# Substitutions in a minibinder against bacterial [ribosomal protein bS18]-alanine N-acetyltransferase

Target sequence: MSEKVEKINQEEIKIRQALETDLEKIHKIENLSFEKPWSKNLLLYSIKSGEMFVAEIAGEVRGYICFSRVLDEVHIENIAVEPEWRGKGIGFQLLKFAIESNKNCDFFLEVRPSNHPAITLYRKLGFIMIGRRKRYYGDEDAIIMIRRKKEE

Starting binder: MARGRGIELRVVEHDGREYFIAVKDRRGERAIVQVRVLDADRESFVLRVVPRPDDEDDPSDEALRLIERAVESLPPPLRDAALDAARAVLFERR

Predicted complex (target, then binder):
Amino acid sequence: MSEKVEKINQEEIKIRQALETDLEKIHKIENLSFEKPWSKNLLLYSIKSGEMFVAEIAGEVRGYICFSRVLDEVHIENIAVEPEWRGKGIGFQLLKFAIESNKNCDFFLEVRPSNHPAITLYRKLGFIMIGRRKRYYGDEDAIIMIRRKKEE
Amino acid sequence: MARGRGIELRVVEHDGREYFIAVKDRRGERAIVQVRVLDADRESFVLRVVPRPDDEDDPSDEALRLIERAVESLPPPLRDAALDAARAVLFERR
Repeated sequence: MSEKVEKINQEEIKIRQALETDLEKIHKIENLSFEKPWSKNLLLYSIKSGEMFVAEIAGEVRGYICFSRVLDEVHIENIAVEPEWRGKGIGFQLLKFAIESNKNCDFFLEVRPSNHPAITLYRKLGFIMIGRRKRYYGDEDAIIMIRRKKEE
Repeated sequence: MARGRGIELRVVEHDGREYFIAVKDRRGERAIVQVRVLDADRESFVLRVVPRPDDEDDPSDEALRLIERAVESLPPPLRDAALDAARAVLFERR
């Protein structure tokens, strides 16, 4: 009996619009990810308004992103990955999806200065720091980051 | 990971329907306030307000006036909820 089993099933990350049936899983991830989570109603609104997208691996939701576009600006409003699935490129793919879906747009986000992994990810995708908002999170400033659209 | 603020949500029941009223402060390089009223699974109303940049003694006051005029024709429960959310977004401190 062979003891080697080929486990090359590189799970494809599928990104799709969130459905209301995703709400409970999104809510669970939200509560695991943030000290002051969005309310369930705000999550539901984001799903219904078409602003929420999920990353699915093998039929299971493992992360999500919420973004909105106003004119030529896109604001990343929320992004989270299920804790045990972090560090596997899911956040990168969610951000890449938002960027590729909104060509010719500048991207904006706010992030805690203490969130070094997130800042590293954003810099990898071309975000740069442009300012701070004092006490935005209460006990901490927010760093404002922008990704400028590319010219030609 | 990334998490923005400046969103106020109200849930209002009117005439047997549930409405979500979201007011978002989206001040990137442009000062934009968005009011969305969502009826069931479709949008009923979207307002985008850009206060005048060169004439702002108080851009939040101008935004509120513009929102007040735009939502005037909404049914009173929806109008009142939109204005309450707008005031919270525009004037909430901390």

None of these binders was made or assayed, so every structure and binding effect below is a prediction.

## R26L

Predicted affinity improved with R26L, making this mutant the parent, the best design so far. R26, on the binder's third strand, had lain against target H75 and formed a salt bridge with E77. Leucine gave up the bridge, kept H75 and reached V70, suggesting that nonpolar contact was worth more here than charge.

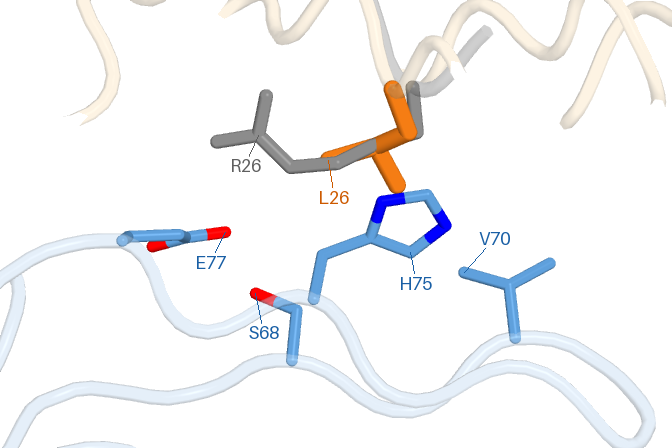
R26L near target S68, V70, H75 and E77, with the old side chain gray, the new one orange and target residues blue. These views use one predicted model apiece and draw its polar contacts as dashes; a bond that most other predictions lack is treated as absent in the text.

## L9Q and F20Y

For the L9Q/F20Y mutant, modelled affinity fell far below the parent's, and no reliable pose emerged. On neighboring strands, L9 had covered target N41, L42 and Y45, while F20 covered L44, Y45 and K48. Both substitutions added polarity against this largely nonpolar helix face, though the pair could not show which mattered.

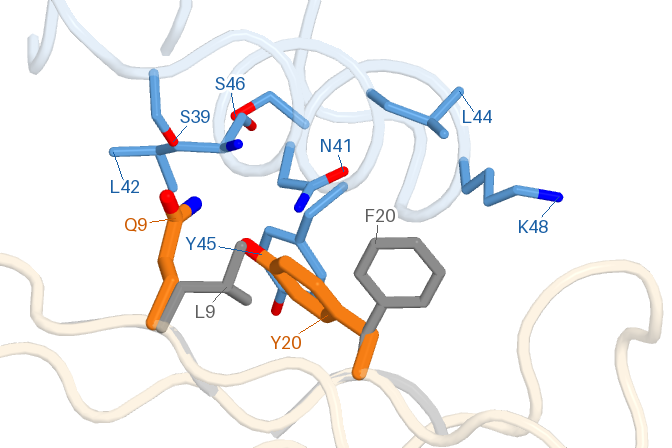
L9Q and F20Y laid onto the earlier pose, near target N41, L42, L44, Y45 and K48.

## L38P

As a result of L38P, predicted affinity dropped sharply. L38, on the fourth strand, had rested on target Y45, K48 and S49, whereas proline held no stable contact. Lacking a backbone NH, proline may also have disturbed the strand.

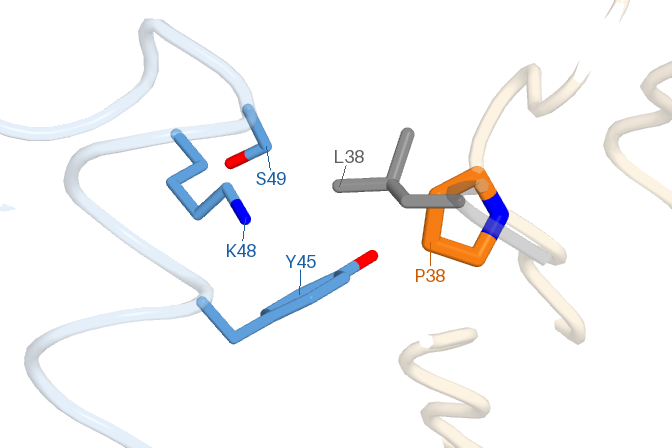
L38P beside target Y45, K48 and S49.

## G28I and R30P

The computed affinity of G28I/R30P marked a decline from the parent. In this binder loop, isoleucine reached target R133 and I144, where glycine had only grazed E73, H75 and F108. Proline, however, lost R30's contact with target L71 and its salt bridges to D72 and E73. Either that loss or a stiffer loop could have been responsible.

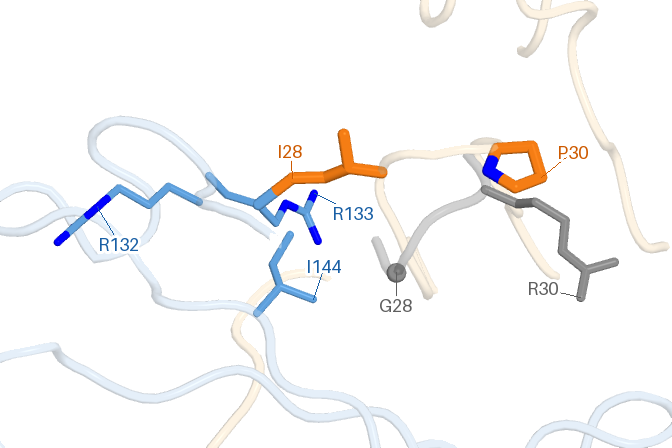
G28I and R30P near target R132, R133 and I144, with the old binder laid onto the new pose.

## R30F and A40D

For R30F/A40D, predicted affinity fell relative to the parent. Neither new loop residue engaged the target consistently. A40 had only brushed target K48, so the larger visible loss was again R30's pairing with the acidic D72 and E73, although A40D may have contributed.

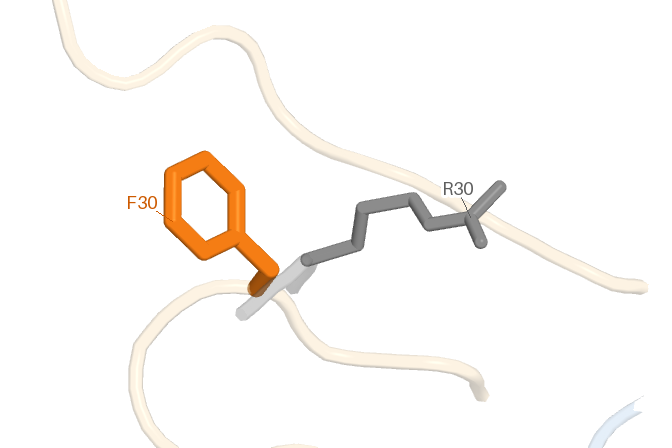
R30F with the old binder laid onto the new pose and no target residue close enough to draw.

## L9Q

With L9Q alone, modelled affinity decreased steeply and the pose was again uncertain. Putting an amide where leucine had met target N41, L42 and Y45 was therefore enough to produce a collapse like the earlier one. The effect of F20Y remained unknown.

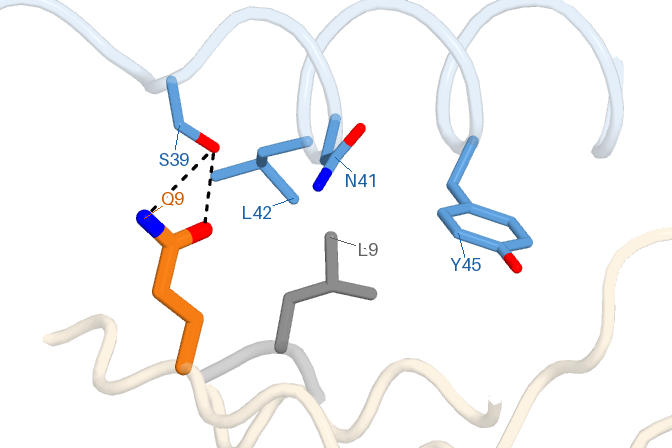
L9Q beside target S39, N41, L42 and Y45.

## I7S and E29L

I7S/E29L brought a large predicted decline from the parent. On the second strand, the small, polar serine scarcely reached target W38, L42 and E77, which I7 had covered. In the loop, L29 kept contact with target F108 and escaped the like charge of D106, but lost the salt bridge to R148. Either substitution could have been costly.

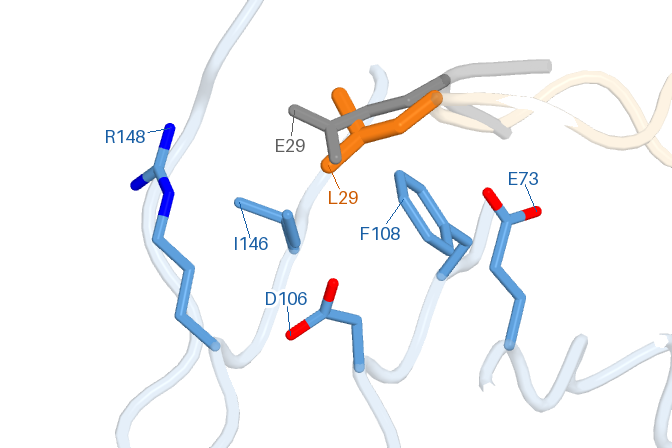
E29L among target E73, D106, F108, I146 and R148.

## G4R and R48I

For G4R/R48I, predicted affinity rose, and both substitutions entered the parent. G4, on the first strand, had offered only a backbone hydrogen bond to target E77. Arginine kept it, lay along H75 and E77, hydrogen-bonded to H75 and W38, and formed a salt bridge with E110, plausibly suiting this acidic patch. On the fifth strand, I48 extended the contact with target V70 to L71. Their separate contributions were not resolved.

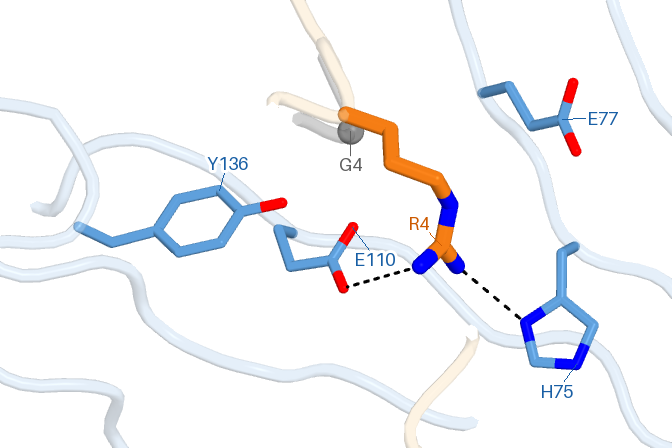
G4R among target H75, E77, E110 and Y136.

## K24M

As a result of K24M, computed affinity decreased greatly. K24, on the third strand, had bridged target E51 and E77, while methionine touched Y45 instead. Since the side chains are similar in length, the missing positive charge was the likely cause.

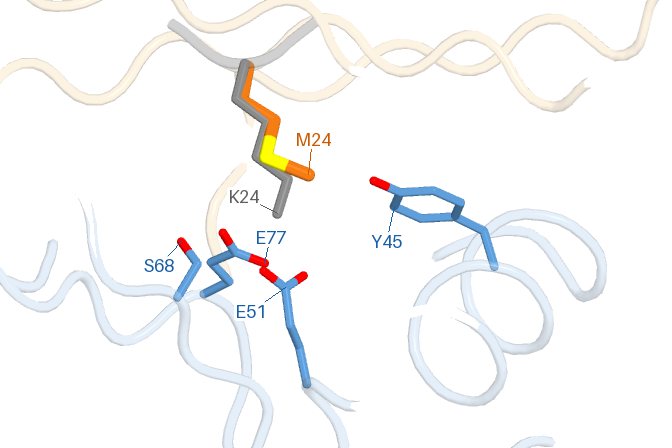
K24M near target Y45, E51, S68 and E77.

## R3L and R27Y

R3L/R27Y showed no real departure from the parent's predicted affinity and was not kept. On the first strand, leucine retained R3's contacts with target F34, W38 and N78, but lost others, including the salt bridge to E30. On the third, Y27 replaced a like-charge approach to target R133 with packing against R133 and I144. The changes may have offset each other, or both mattered little.

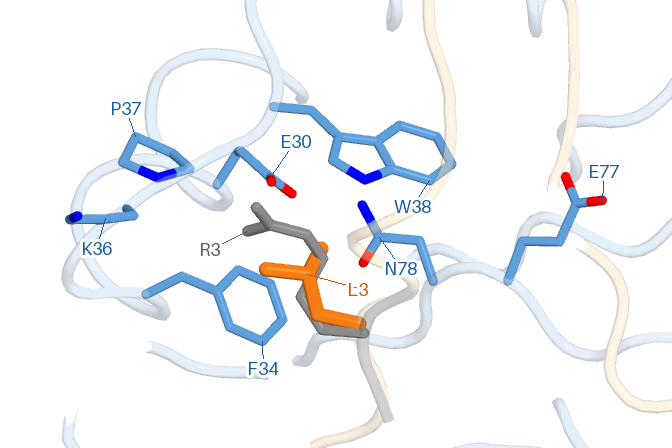
R3L near target E30, F34, W38 and N78.

## R3K

For R3K, modelled affinity stayed about level, leaving the parent unchanged. Lysine kept contact with target F34, W38 and N78 and the hydrogen bond to the K36 backbone. It lost the E30 salt bridge, which therefore seemed dispensable.

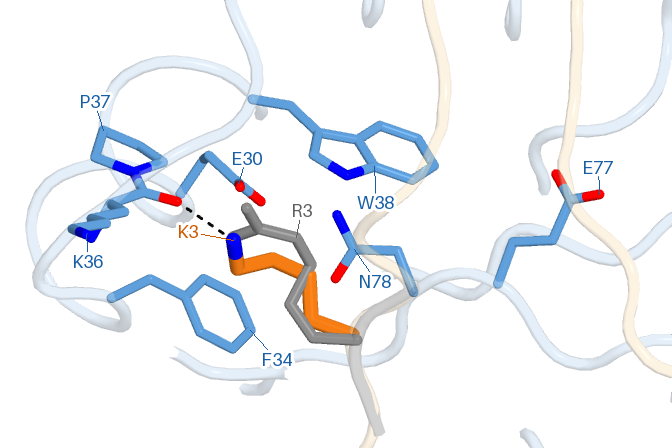
R3K near target E30, F34, K36, W38 and N78.

## R36Y

R36Y decreased the predicted affinity. This fourth-strand position traded a salt bridge with target E51 for ring contact with Y45. As with K24M, touching Y45 apparently could not replace a charge partner for E51.

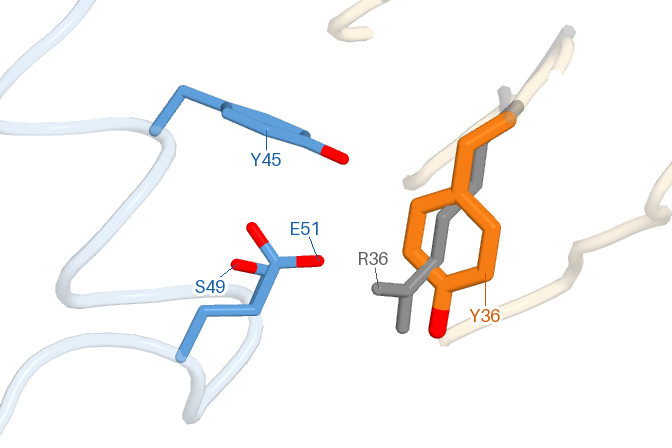
R36Y beside target Y45, S49 and E51.

## R3M and K24F

The computed affinity of R3M/K24F declined from the parent's. M3 made only glancing contact around target F34 and N78, while F24 lay against E77 without the salt bridges to it and E51. The earlier single substitutions made K24F the likelier cause, though it was not isolated.

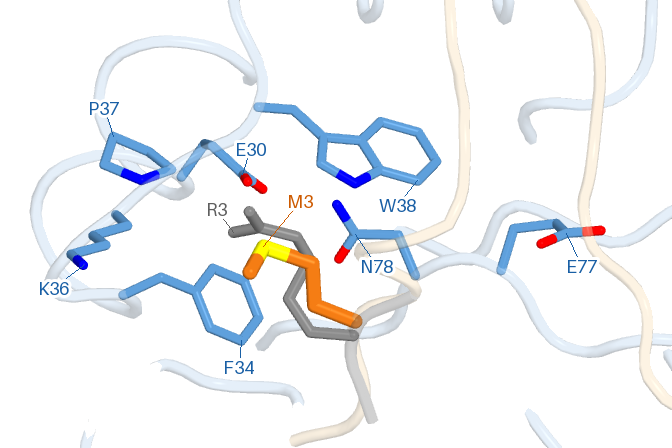
R3M near target E30, F34, W38, E77 and N78.

## A2S and A40G

For A2S/A40G, predicted affinity rose, giving a new parent. Serine lost the first-strand alanine's hydrogen bonds to target I79 and Y122 and its contact with L109, while loop residue G40 merely brushed K48. These local contacts did not explain the gain. Elsewhere, binder K24 regained a hydrogen bond to target S68 and R30 a salt bridge to E73, so a small shift in pose may have helped.

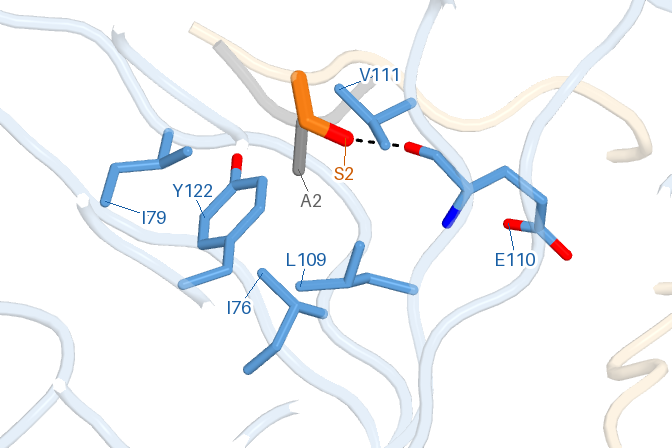
A2S near target I79, L109, E110 and Y122.

## L9E

As a result of L9E, modelled affinity dropped heavily. Glutamate hydrogen-bonded to target S39 but abandoned N41, L42 and Y45, and binder V11 and F20 also lost contacts with that helix. Together with L9Q, this suggested that the site needed a hydrophobic side chain.

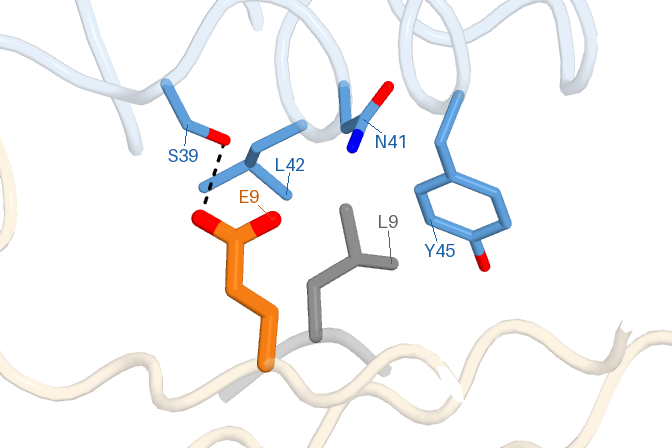
L9E beside target S39, N41, L42 and Y45.

## R3K on the updated parent

R3K again produced no clear departure in predicted affinity and was not carried forward. In this parent, R3 hardly engaged the target, whereas lysine lay against target F34, W38 and N78 and hydrogen-bonded to K36 and Y137. These added contacts brought no evident benefit.

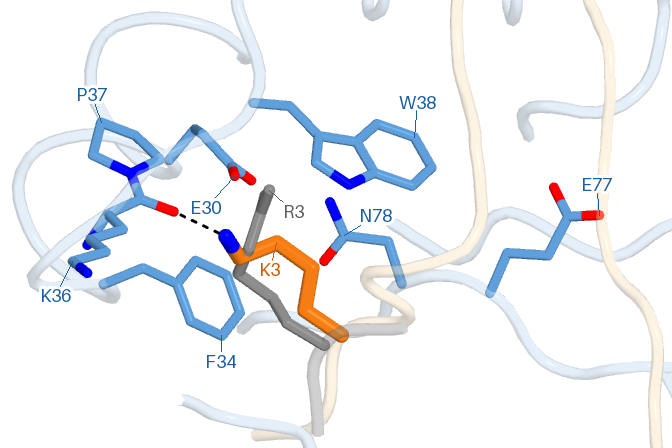
R3K near target F34, K36, W38 and N78.

## K24Y and L38V

For K24Y/L38V, predicted affinity fell far below the parent's. Tyrosine still touched target E77 but lost the salt bridges to E51 and E77 and the hydrogen bond to S68. The shorter valine left target K48 and S49 and barely reached Y45, and binder F20 lost its hold on L44 and K48. Both substitutions plausibly contributed.

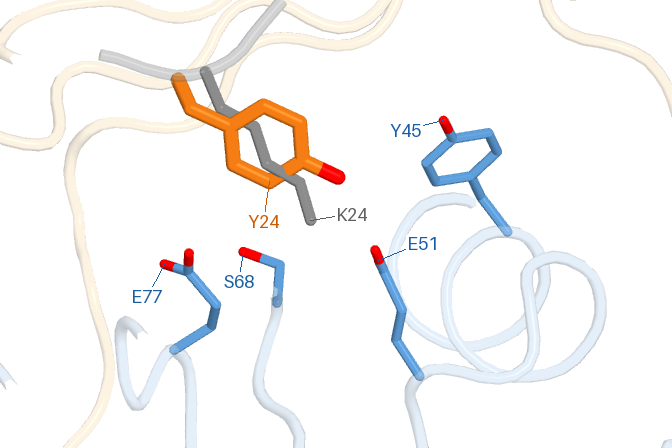
K24Y near target Y45, E51, S68 and E77.

## The best design and what the target favors

The best design carried A2S, G4R, R26L, A40G and R48I. Its predicted binding was far better than the starting binder's, with a confidently modelled interface.

Final binder: MSRRRGIELRVVEHDGREYFIAVKDLRGERAIVQVRVLDGDRESFVLIVVPRPDDEDDPSDEALRLIERAVESLPPPLRDAALDAARAVLFERR

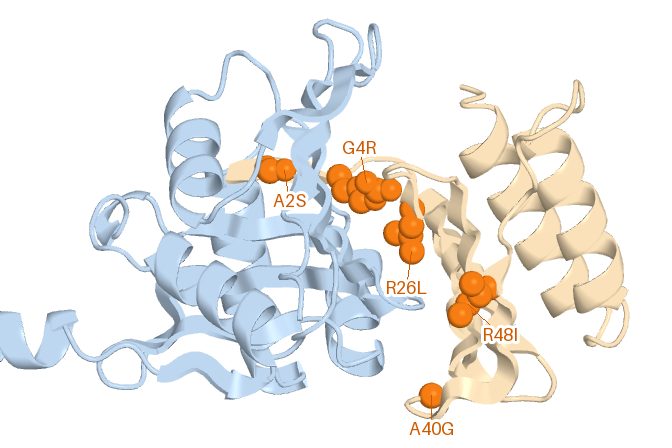
The final complex, with the target pale blue, the binder pale orange and side chains that differ from the start as orange spheres.

The predictions favored hydrophobic cover over target W38 and the helix bearing L42, L44 and Y45, supplied by binder I7, L9, F20 and L38. Leucine at position 9 had the clearest support, while the evidence for I7 and F20 came only from paired substitutions. Leucine at 26 was also favored over arginine beside target V70 and H75.

The target's acidic residues favored positive partners: binder K24 for E51 and E77, and R36 for E51. Less certainly, binder R30 suited target D72 and E73, and R4 suited E110. Binder position 3 accepted lysine as readily as arginine, and the gain from A2S/A40G had no clear structural explanation.

The changes to avoid, by these predictions, were polar or charged residues at binder position 9, proline at 38, and trading the positive charge at 24 or 36 for an uncharged side chain.